# A nanobody against a Verrucomicrobiota polyprenyl synthetase

The nanobody covers a mostly helical surface of a polyprenyl synthetase from Verrucomicrobiota. Exposed leucines run through the patch, with acidic side chains, a lysine and short stretches of loop around them.

Target sequence: MFRAACEVGTHLAGFPKETTLQAGNFGSSLGIIYQIYDDLVDSFGNPRDINKSLGSDFESGKVTLPLLLLLEEVNDSESANLLSILQQRRDIPQDRKLIVELLGKYHILDKCMEELNSKVRSATACLNGIEEENLISNLKCFLRSFSYKLKNLNDLRTSNFLAV

Starting nanobody (VHH): QVQLQESGGGSVQAGGSLKLSCAASGRTDNIYIMGWFRQAPGQDREFVATILWRGKAYYADSVKGRFTISRDNAKNTGYLQMNSLKPEDTAVYYCAASSYGSLPDPGLYSYWGQGTQVTVSS

The predicted pose of the binder on its target:
Amino acid sequence: MFRAACEVGTHLAGFPKETTLQAGNFGSSLGIIYQIYDDLVDSFGNPRDINKSLGSDFESGKVTLPLLLLLEEVNDSESANLLSILQQRRDIPQDRKLIVELLGKYHILDKCMEELNSKVRSATACLNGIEEENLISNLKCFLRSFSYKLKNLNDLRTSNFLAV
Amino acid sequence: QVQLQESGGGSVQAGGSLKLSCAASGRTDNIYIMGWFRQAPGQDREFVATILWRGKAYYADSVKGRFTISRDNAKNTGYLQMNSLKPEDTAVYYCAASSYGSLPDPGLYSYWGQGTQVTVSS
């Protein structure tokens, strides 16, 4: 609930409603950023175990950013296969292997990180025009604490299985 | 929360064209999927087309080559250009959108519009 934390905290500190709304928008953007991060770790965090590859979101039927970006990139034949797989039970190892291979073919983890970086830039832009340096520093702490998570994603990307 | 409003429905002769619009408002910055469904009286809601936020589109076989889905992310608006309309295209057309993280048919979509009537006369 990053929106509420940022908005309520700014309001209770006595800042104007305009500044409070800006802090709320920043908090909403943080929420999206953390959700993308969690989805990427879930999808790419177990590359060596084909039965656990693609993570628990895939097993539960969720379509998260990696699969959305893959659907953007694939050709007509590949998309027909993907759509068929996504409409069926998701426990067939050959189907998972195909998806993992396609994720590598189209460099999807790199594209996901580009989207994540775009969201970080948008979140930072929500703070434009705020002159109160202590408020800015406090809100930006959420982004700086996220830098450790970005390093974790880079470690996933540089593994031989995730470099694809 | 996201609200969707369709417009552009109406009556047209067979062979004619219509362009539907779907304006999204509210918190639209994580709408990754927009789509169109339709429902004729006495029938189940039928998939028509979907478009992802970078522009890749998917179509039902019954509309391929005749319908084109598009979106303008700056305006948070989706469009369905319907050409070569046939009487069997007559239905209420619903705009739908999905936030990040949901997928089954038609339950893939978290947000729905109220619908716009399209009527194609012989």
């Amino acid at each position: 609930m990053f929106r509420a934390a940022c908005e309520v905290g700014t309001h209770l500190a006595g800042f104007p409603k305009e500044t409070t709304l800006q802090a709320g928008n920043f908090g909403s953007s943080l929420g999206i950023i953390y959700q993308i991060y969690d989805d990427l770790v879930d999808s790419f965090g177990n590359p060596r175990d084909i039965n656990k590859s693609l993570g628990s979101d895939f097993e539960s039927g969720k379509v998260t950013l990696p699969l959305l970006l893959l659907l953007e990139e694939v050709n007509d034949s590949e998309s027909a296969n993907l759509l068929s797989i996504l409409q069926q039970r998701r426990d067939i190892p050959q189907d998972r292997k195909l998806i993992v291979e396609l994720l590598g073919k189209y460099h999807i983890l790199d594209k996901c990180m580009e989207e994540l970086n775009s969201k970080v830039r948008s979140a930072t832009a929500c703070l434009n025009g705020i002159e109160e340096e202590n408020l800015i520093s406090n809100l930006k702490c959420f982004l700086r604490s996220f830098s450790y998570k970005l390093k974790n994603l880079n470690d996933l990307r540089t593994s031989n299985f995730l470099a694809v | 929360q996201v609200q969707l409003q369709e417009s552009g429905g109406g009556s047209v002769q067979a062979g004619g064209s219509l362009k539907l619009s779907c304006a999204a408002s509210g918190r639209t910055d994580n709408i990754y999927i927009m789509g169109w469904f339709r429902q004729a009286p006495g029938q189940d809601r039928e998939f028509v087309a979907t478009i992802l936020w970078r522009g890749k589109a998917y179509y039902a076989d019954s509309v391929k080559g005749r319908f084109t889905i598009s979106r303008d992310n700056a305006k948070n608006t989706g469009y369905l250009q319907m050409n070569s309309l046939k009487p069997e295209d007559t239905a209420v057309y619903y705009c739908a959108a999905s936030s990040y993280g949901s997928l089954p048919d038609p339950g893939l979509y978290s947000y729905w519009g109220q619908g716009t009537q399209v009527t194609v006369s012989s």

Every structure here is a computer model, and every verdict on binding comes from a prediction about the interface, not from a measurement. Residues are numbered sequentially along each chain, without an antibody numbering scheme. All changes are made in the binder, and each mutant is built from and compared with the reference, meaning the best design so far.

## CDR3 and the target loop

I33Q/D105N gives a predicted loss against the starting design. Binder Ile33 in CDR1 rests on target Leu68, whereas Gln33 finds no lasting partner. In CDR3, Asp105 has no stable contact, and Asn105 only grazes target Gly61, Val63 and Arg90. The missing hydrophobic contact is the likelier cause, although the changes are not tested separately.

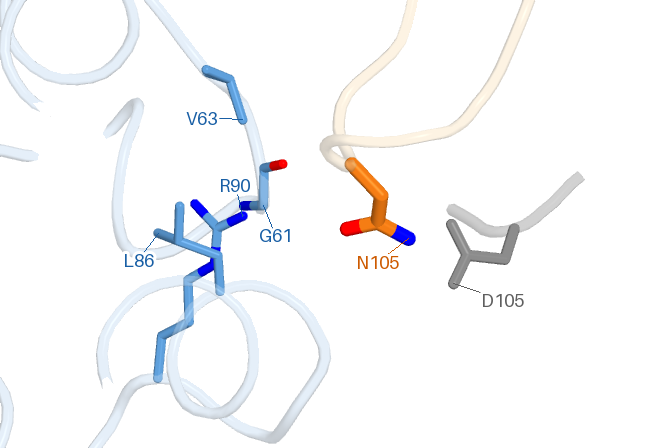
D105N near target Gly61, Val63 and Arg90, with the old binder laid onto the new pose; in close-ups the old side chain is gray, the new one orange and the target's residues blue. In every panel, a dashed line is a polar contact in that particular model; some don't hold up in repeat predictions, and the text doesn't count them.

Y100S/P104M brings a predicted gain and becomes the reference. Binder Tyr100 lies across target Gln35, Ile36, Thr64, Leu65 and Leu68 and hydrogen-bonds to Asp39, while the small Ser100 keeps only Thr64. Binder Met104 reaches target Leu83, which the proline did not. Binder Gly101 also gains a backbone-to-backbone hydrogen bond with target Val63, and binder Tyr58 now hydrogen-bonds to target Ser79. Removing the ring may let CDR3 settle against the target loop, but the methionine could matter as much.

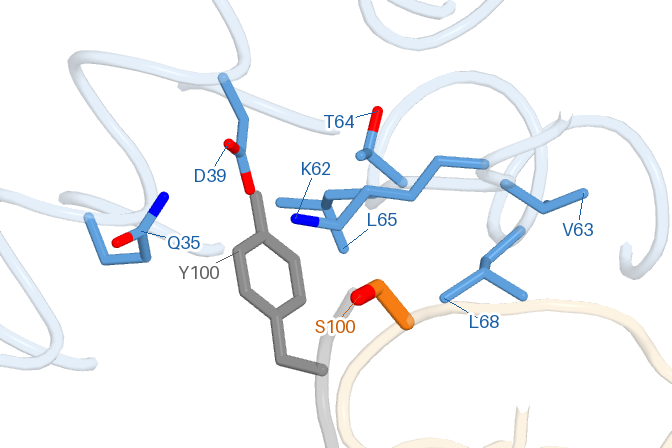
Y100S among target Gln35, Asp39, Val63, Thr64 and Leu68.

## CDR2 and the leucine-rich helix

L52I leaves the prediction about level and is not kept. Either side chain sits against target Leu68, Leu71 and Glu72, as expected of similar hydrophobic residues. A backbone hydrogen bond to target Glu72 shifts from binder Trp53 to Gly55.

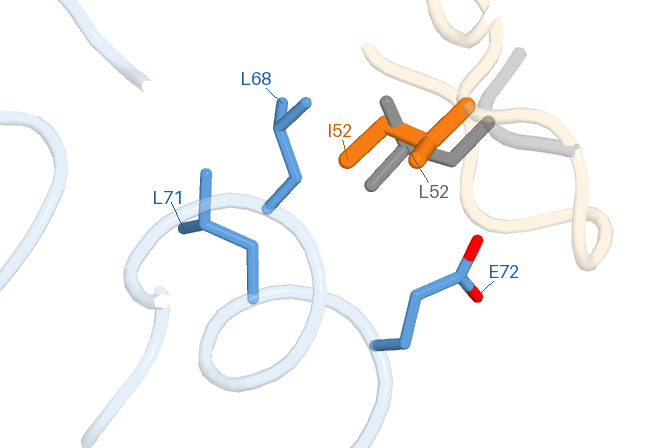
L52I beside target Leu68, Leu71 and Glu72.

With L52N/L108R the predicted loss is large, and the binder can no longer be placed reliably. Asparagine puts a polar amide where binder Leu52 met the target leucines, which plausibly costs hydrophobic burial. Binder Leu108 only brushed target Gly61, but a long, charged arginine there may also contribute.

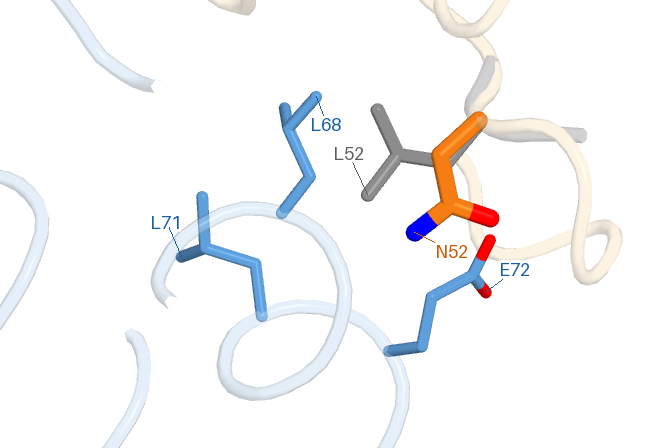
L52N laid onto the earlier design's pose, with target Leu68, Leu71 and Glu72.

W53R/K56R/Y58F/M104F is predicted to be neutral, so the reference stands. Binder Arg53 trades the tryptophan's contacts with target Leu65, Leu68 and Leu69 for a salt bridge to Glu115, close to the like charge of target Lys119. Binder Phe58 retains the ring contacts but loses the hydrogen bonds to target Leu71 and Ser79, while binder Arg56 picks up Ser79. Binder Phe104 touches target Gln87 as well as Leu83. These exchanges may simply cancel.

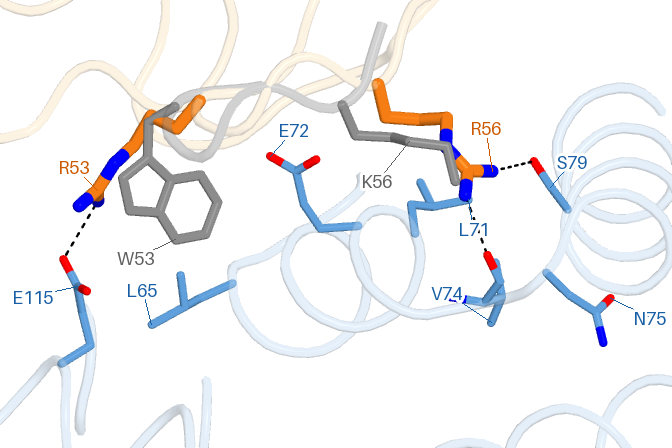
W53R/K56R with target Glu72, Val74, Ser79 and Glu115.

A large predicted loss follows D29G/Y32W/L52P/S102N, which yields no trustworthy pose. In the reference, binder Asp29 bonds through its backbone to target Lys119, and binder Tyr32 lies on target Leu65 and Leu68 while hydrogen-bonding to Glu115. Binder Ser102 has no settled contact. A bulkier ring at 32 or a proline distorting CDR2 could each be responsible, but neither is isolated.

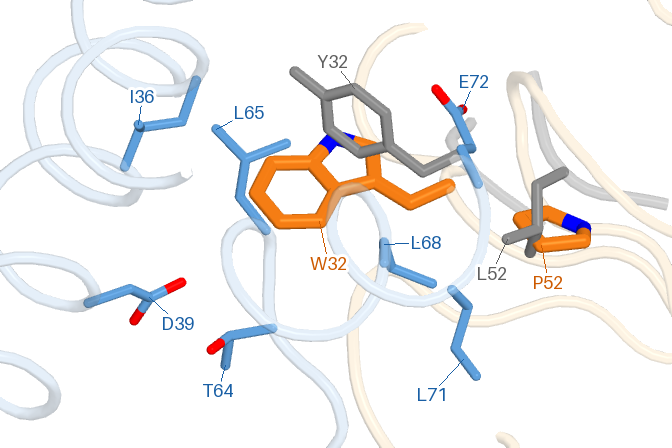
Y32W/L52P with target Leu65, Leu68, Leu71 and Glu72.

## CDR2 and the acidic rim

W53L/R54Y/K56R/S102V produces a predicted loss. Binder Leu53 lacks the tryptophan's leucine contacts, and Tyr54 replaces the arginine's salt bridge to target Glu115 with a hydrogen bond. Binder Arg56 keeps the lysine's links to target Glu72 and Val74, adding a salt bridge to Asp76 and a hydrogen bond to the Leu71 backbone. In CDR3, Val102 meets target Gly61 as binder Ser100 leaves target Thr64. The contacts do not single out a cause.

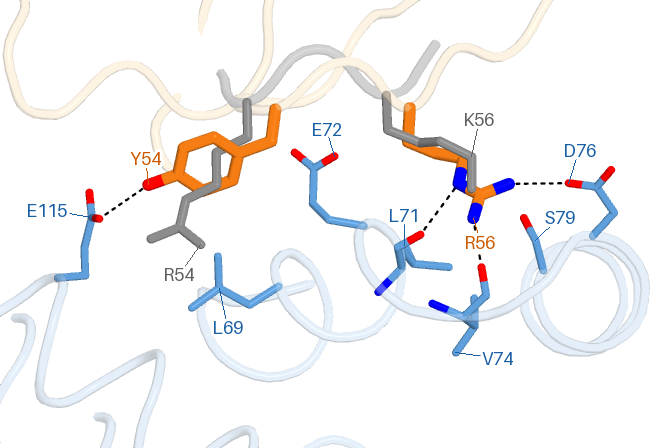
R54Y/K56R with target Leu69, Glu72, Asp76 and Glu115.

For W53R/R54K/K56R/L103F the prediction hardly moves, and nothing is carried forward. Binder Arg53, Lys54 and Arg56 form salt bridges with target Glu115, Glu73 and Asp76, respectively. Binder Phe103 extends the leucine's contact with target Leu71 to Val63 and Leu83. However, the tryptophan's packing is gone and binder Ile33 leaves target Leu68, which may offset the added charge pairs.

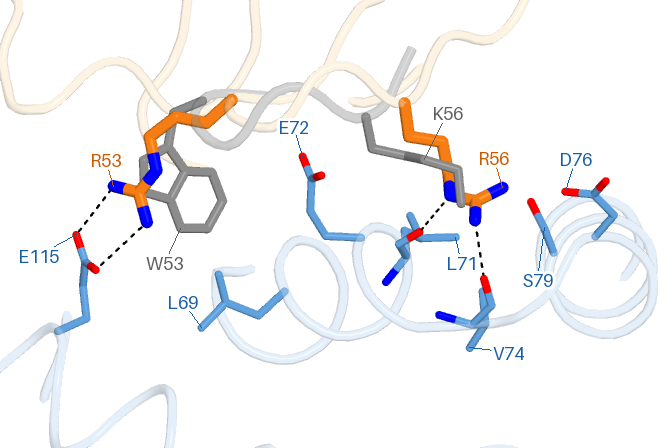
W53R/K56R with target Glu72, Val74, Asp76 and Glu115.

## Across the CDRs

Y32F/L52I/S100N/G101A shows a large predicted loss, although most contacts survive. Binder Phe32 stays on target Leu65 and Leu68 but, lacking a hydroxyl, loses Glu115. Binder Asn100 still touches target Thr64, and binder Ala101 keeps the backbone bond to target Val63. Since L52I alone is neutral, suspicion falls on the missing hydroxyl or on crowding in CDR3. The contacts do not fully explain the size of the loss.

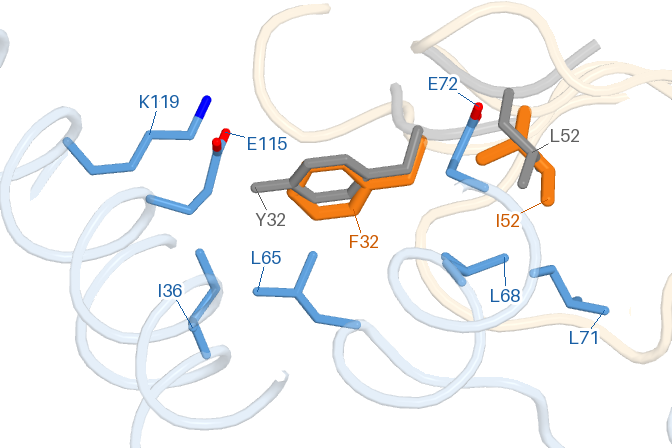
Y32F/L52I with target Leu65, Leu68, Leu71 and Glu115.

W53L/K56R comes out even in the prediction and is not adopted. Binder position 53 again gives up its leucine contacts, while Arg56 gains target Asp76 and the Leu71 backbone. Because this pair is tolerated, the loss with W53L/R54Y/K56R/S102V probably involves R54Y, S102V or their combination with it.

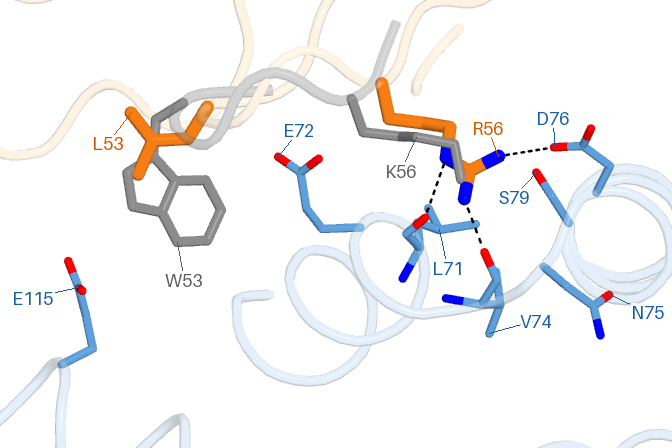
W53L/K56R with target Leu71, Glu72, Val74 and Asp76.

I33R/G101Q leads to a large predicted loss. Binder Arg33 still lies on target Leu68, though it brings a charge to a hydrophobic spot. Binder Gln101 loses the glycine's backbone bond to target Val63 and merely skims Ile32. The contact of binder Ser100 with target Thor64 also disappears, as does the hydrogen bond from binder Tyr58 to target Ser79. A side chain at 101 may push CDR3 off the loop, but Arg33 could share the blame.

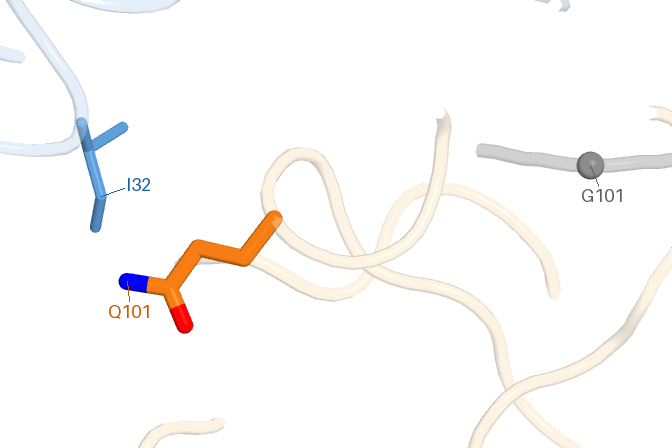
G101Q near target Ile32, with the old binder laid onto the new pose.

R54Y/K56R/S102Q/L108S delivers a predicted gain and takes over as the reference. Binder Tyr54 hydrogen-bonds to target Glu115 in place of the salt bridge, and binder Arg56 again adds target Asp76. Binder Gln102 now rests on target Gly61, which Ser108 no longer reaches. Binder Gly55 gains a backbone bond to target Glu72, while Trp53 lifts off the target leucines. R54Y/K56R also appeared in a losing mutant, so the difference presumably lies in the accompanying residues at 53, 102 and 108.

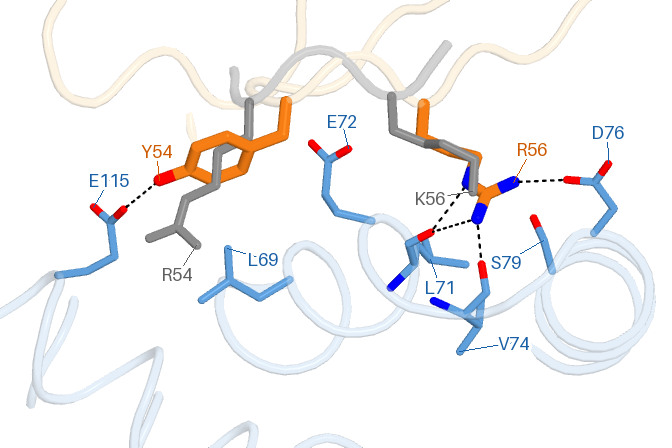
R54Y/K56R with target Leu71, Glu72, Asp76 and Glu115.

D29N/Y54F/S100A/G101I suffers a large predicted loss, with no dependable model of the complex. Binder Phe54 lacks the hydroxyl for bonding to target Glu115. The other changes alter binder residues that met target Lys119 (Asp29), Lys62 and Thr64 (Ser100), and Val63 (Gly101). Alanine, glutamine and isoleucine at 101 all accompany large losses, suggesting a need for glycine's small size or flexibility, although none is tested alone.

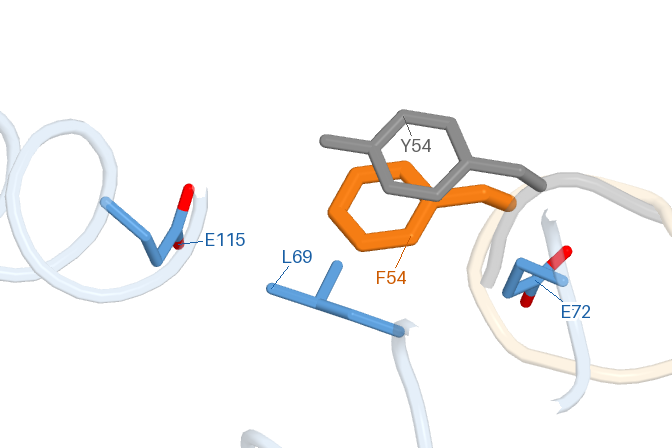
Y54F with target Leu69, Glu72 and Glu115.

## CDR1 and CDR2 on the helices

The result of R27T/N30W/R56V/Y58I is a predicted loss. Binder Trp30 spreads beyond the asparagine's contact with target Ile32 to Ser29, Ile36 and Lys119, but binder Thr27 drops the hydrogen bond to Ser29. Binder Val56 and Ile58 touch only target Leu83, giving up polar links to Leu71, Glu72, Val74, Asp76 and Ser79. The broader CDR1 contact apparently cannot replace that network.

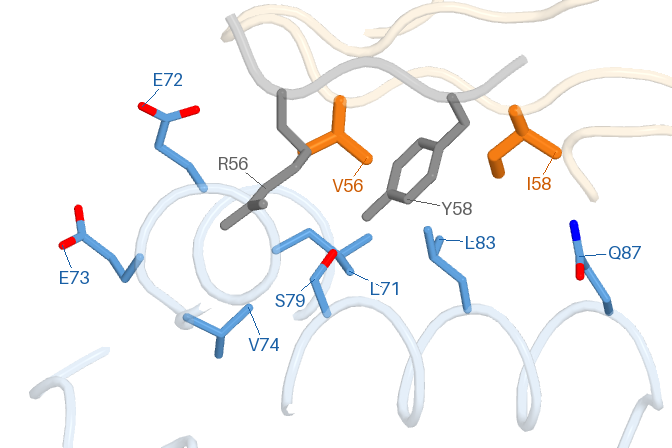
R56V/Y58I with target Leu71, Glu72, Ser79 and Leu83.

W53R on its own gives a predicted gain and is kept. Like the tryptophan in this reference, binder Arg53 makes just a backbone hydrogen bond to target Glu72. The only new contact is binder Tyr54 leaning on target Glu115, which explains little. Positive charge may suit the acidic surroundings, and here the tryptophan has no leucine contacts to lose, unlike in the neutral mutants containing W53R.

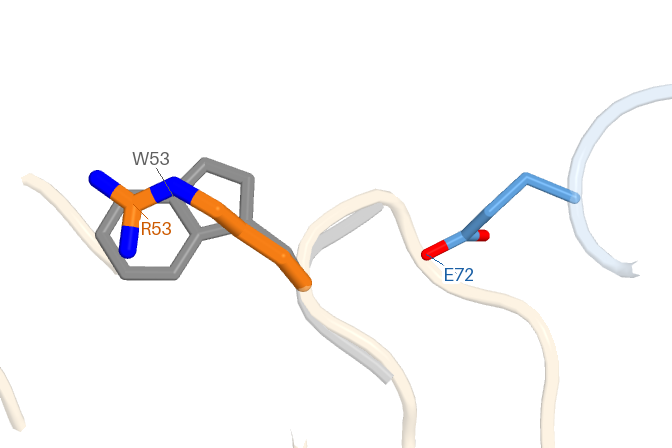
W53R beside target Glu72.

## The whole interface

The best design carries W53R/R54Y/K56R/Y100S/S102Q/P104M/L108S. It shows a large predicted gain over the start, and its interface is modelled with confidence.

Final nanobody: QVQLQESGGGSVQAGGSLKLSCAASGRTDNIYIMGWFRQAPGQDREFVATILRYGRAYYADSVKGRFTISRDNAKNTGYLQMNSLKPEDTAVYYCAASSSGQLMDPGSYSYWGQGTQVTVSS

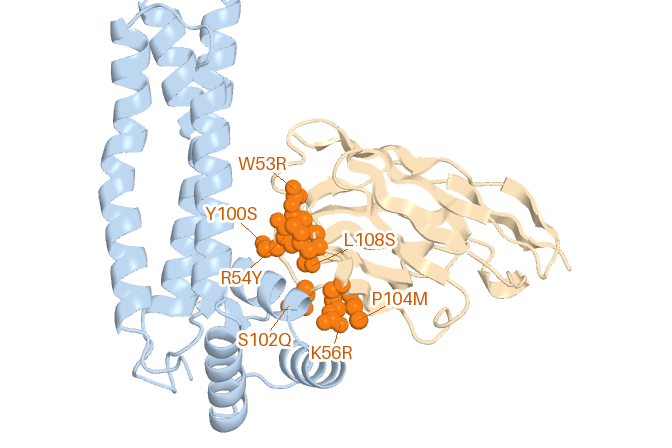
The final complex, with the target pale blue, the binder pale orange and side chains that differ from the start as orange spheres.

The predictions favor a hydrophobic center, with binder Tyr32, Ile33 and Leu52 covering target Leu68 and its neighbors. Isoleucine also serves at 52, and binder Tyr58 and Met104 cover target Leu83.

Around that center, they favor hydrogen-bond donors and positive charge. The CDR2 backbone holds target Glu72, with arginine preferred at 53 in the final setting. Binder Arg56 pairs with target Asp76, binder Tyr32 and Tyr54 bond to target Glu115, and binder Tyr58 bonds to target Ser79. In CDR3, small Ser100 and Gly101 lie against target Thr64 and Val63, while the longer, polar Gln102 reaches the backbone of target Ser60.

Most of these preferences are inferred from combined changes. With that caution, the predictions argue against replacing binder Gly101, putting polar residues at 33 or 52 or proline at 52, removing the hydroxyls at 32 and 54, and shortening 56 and 58 to aliphatic side chains.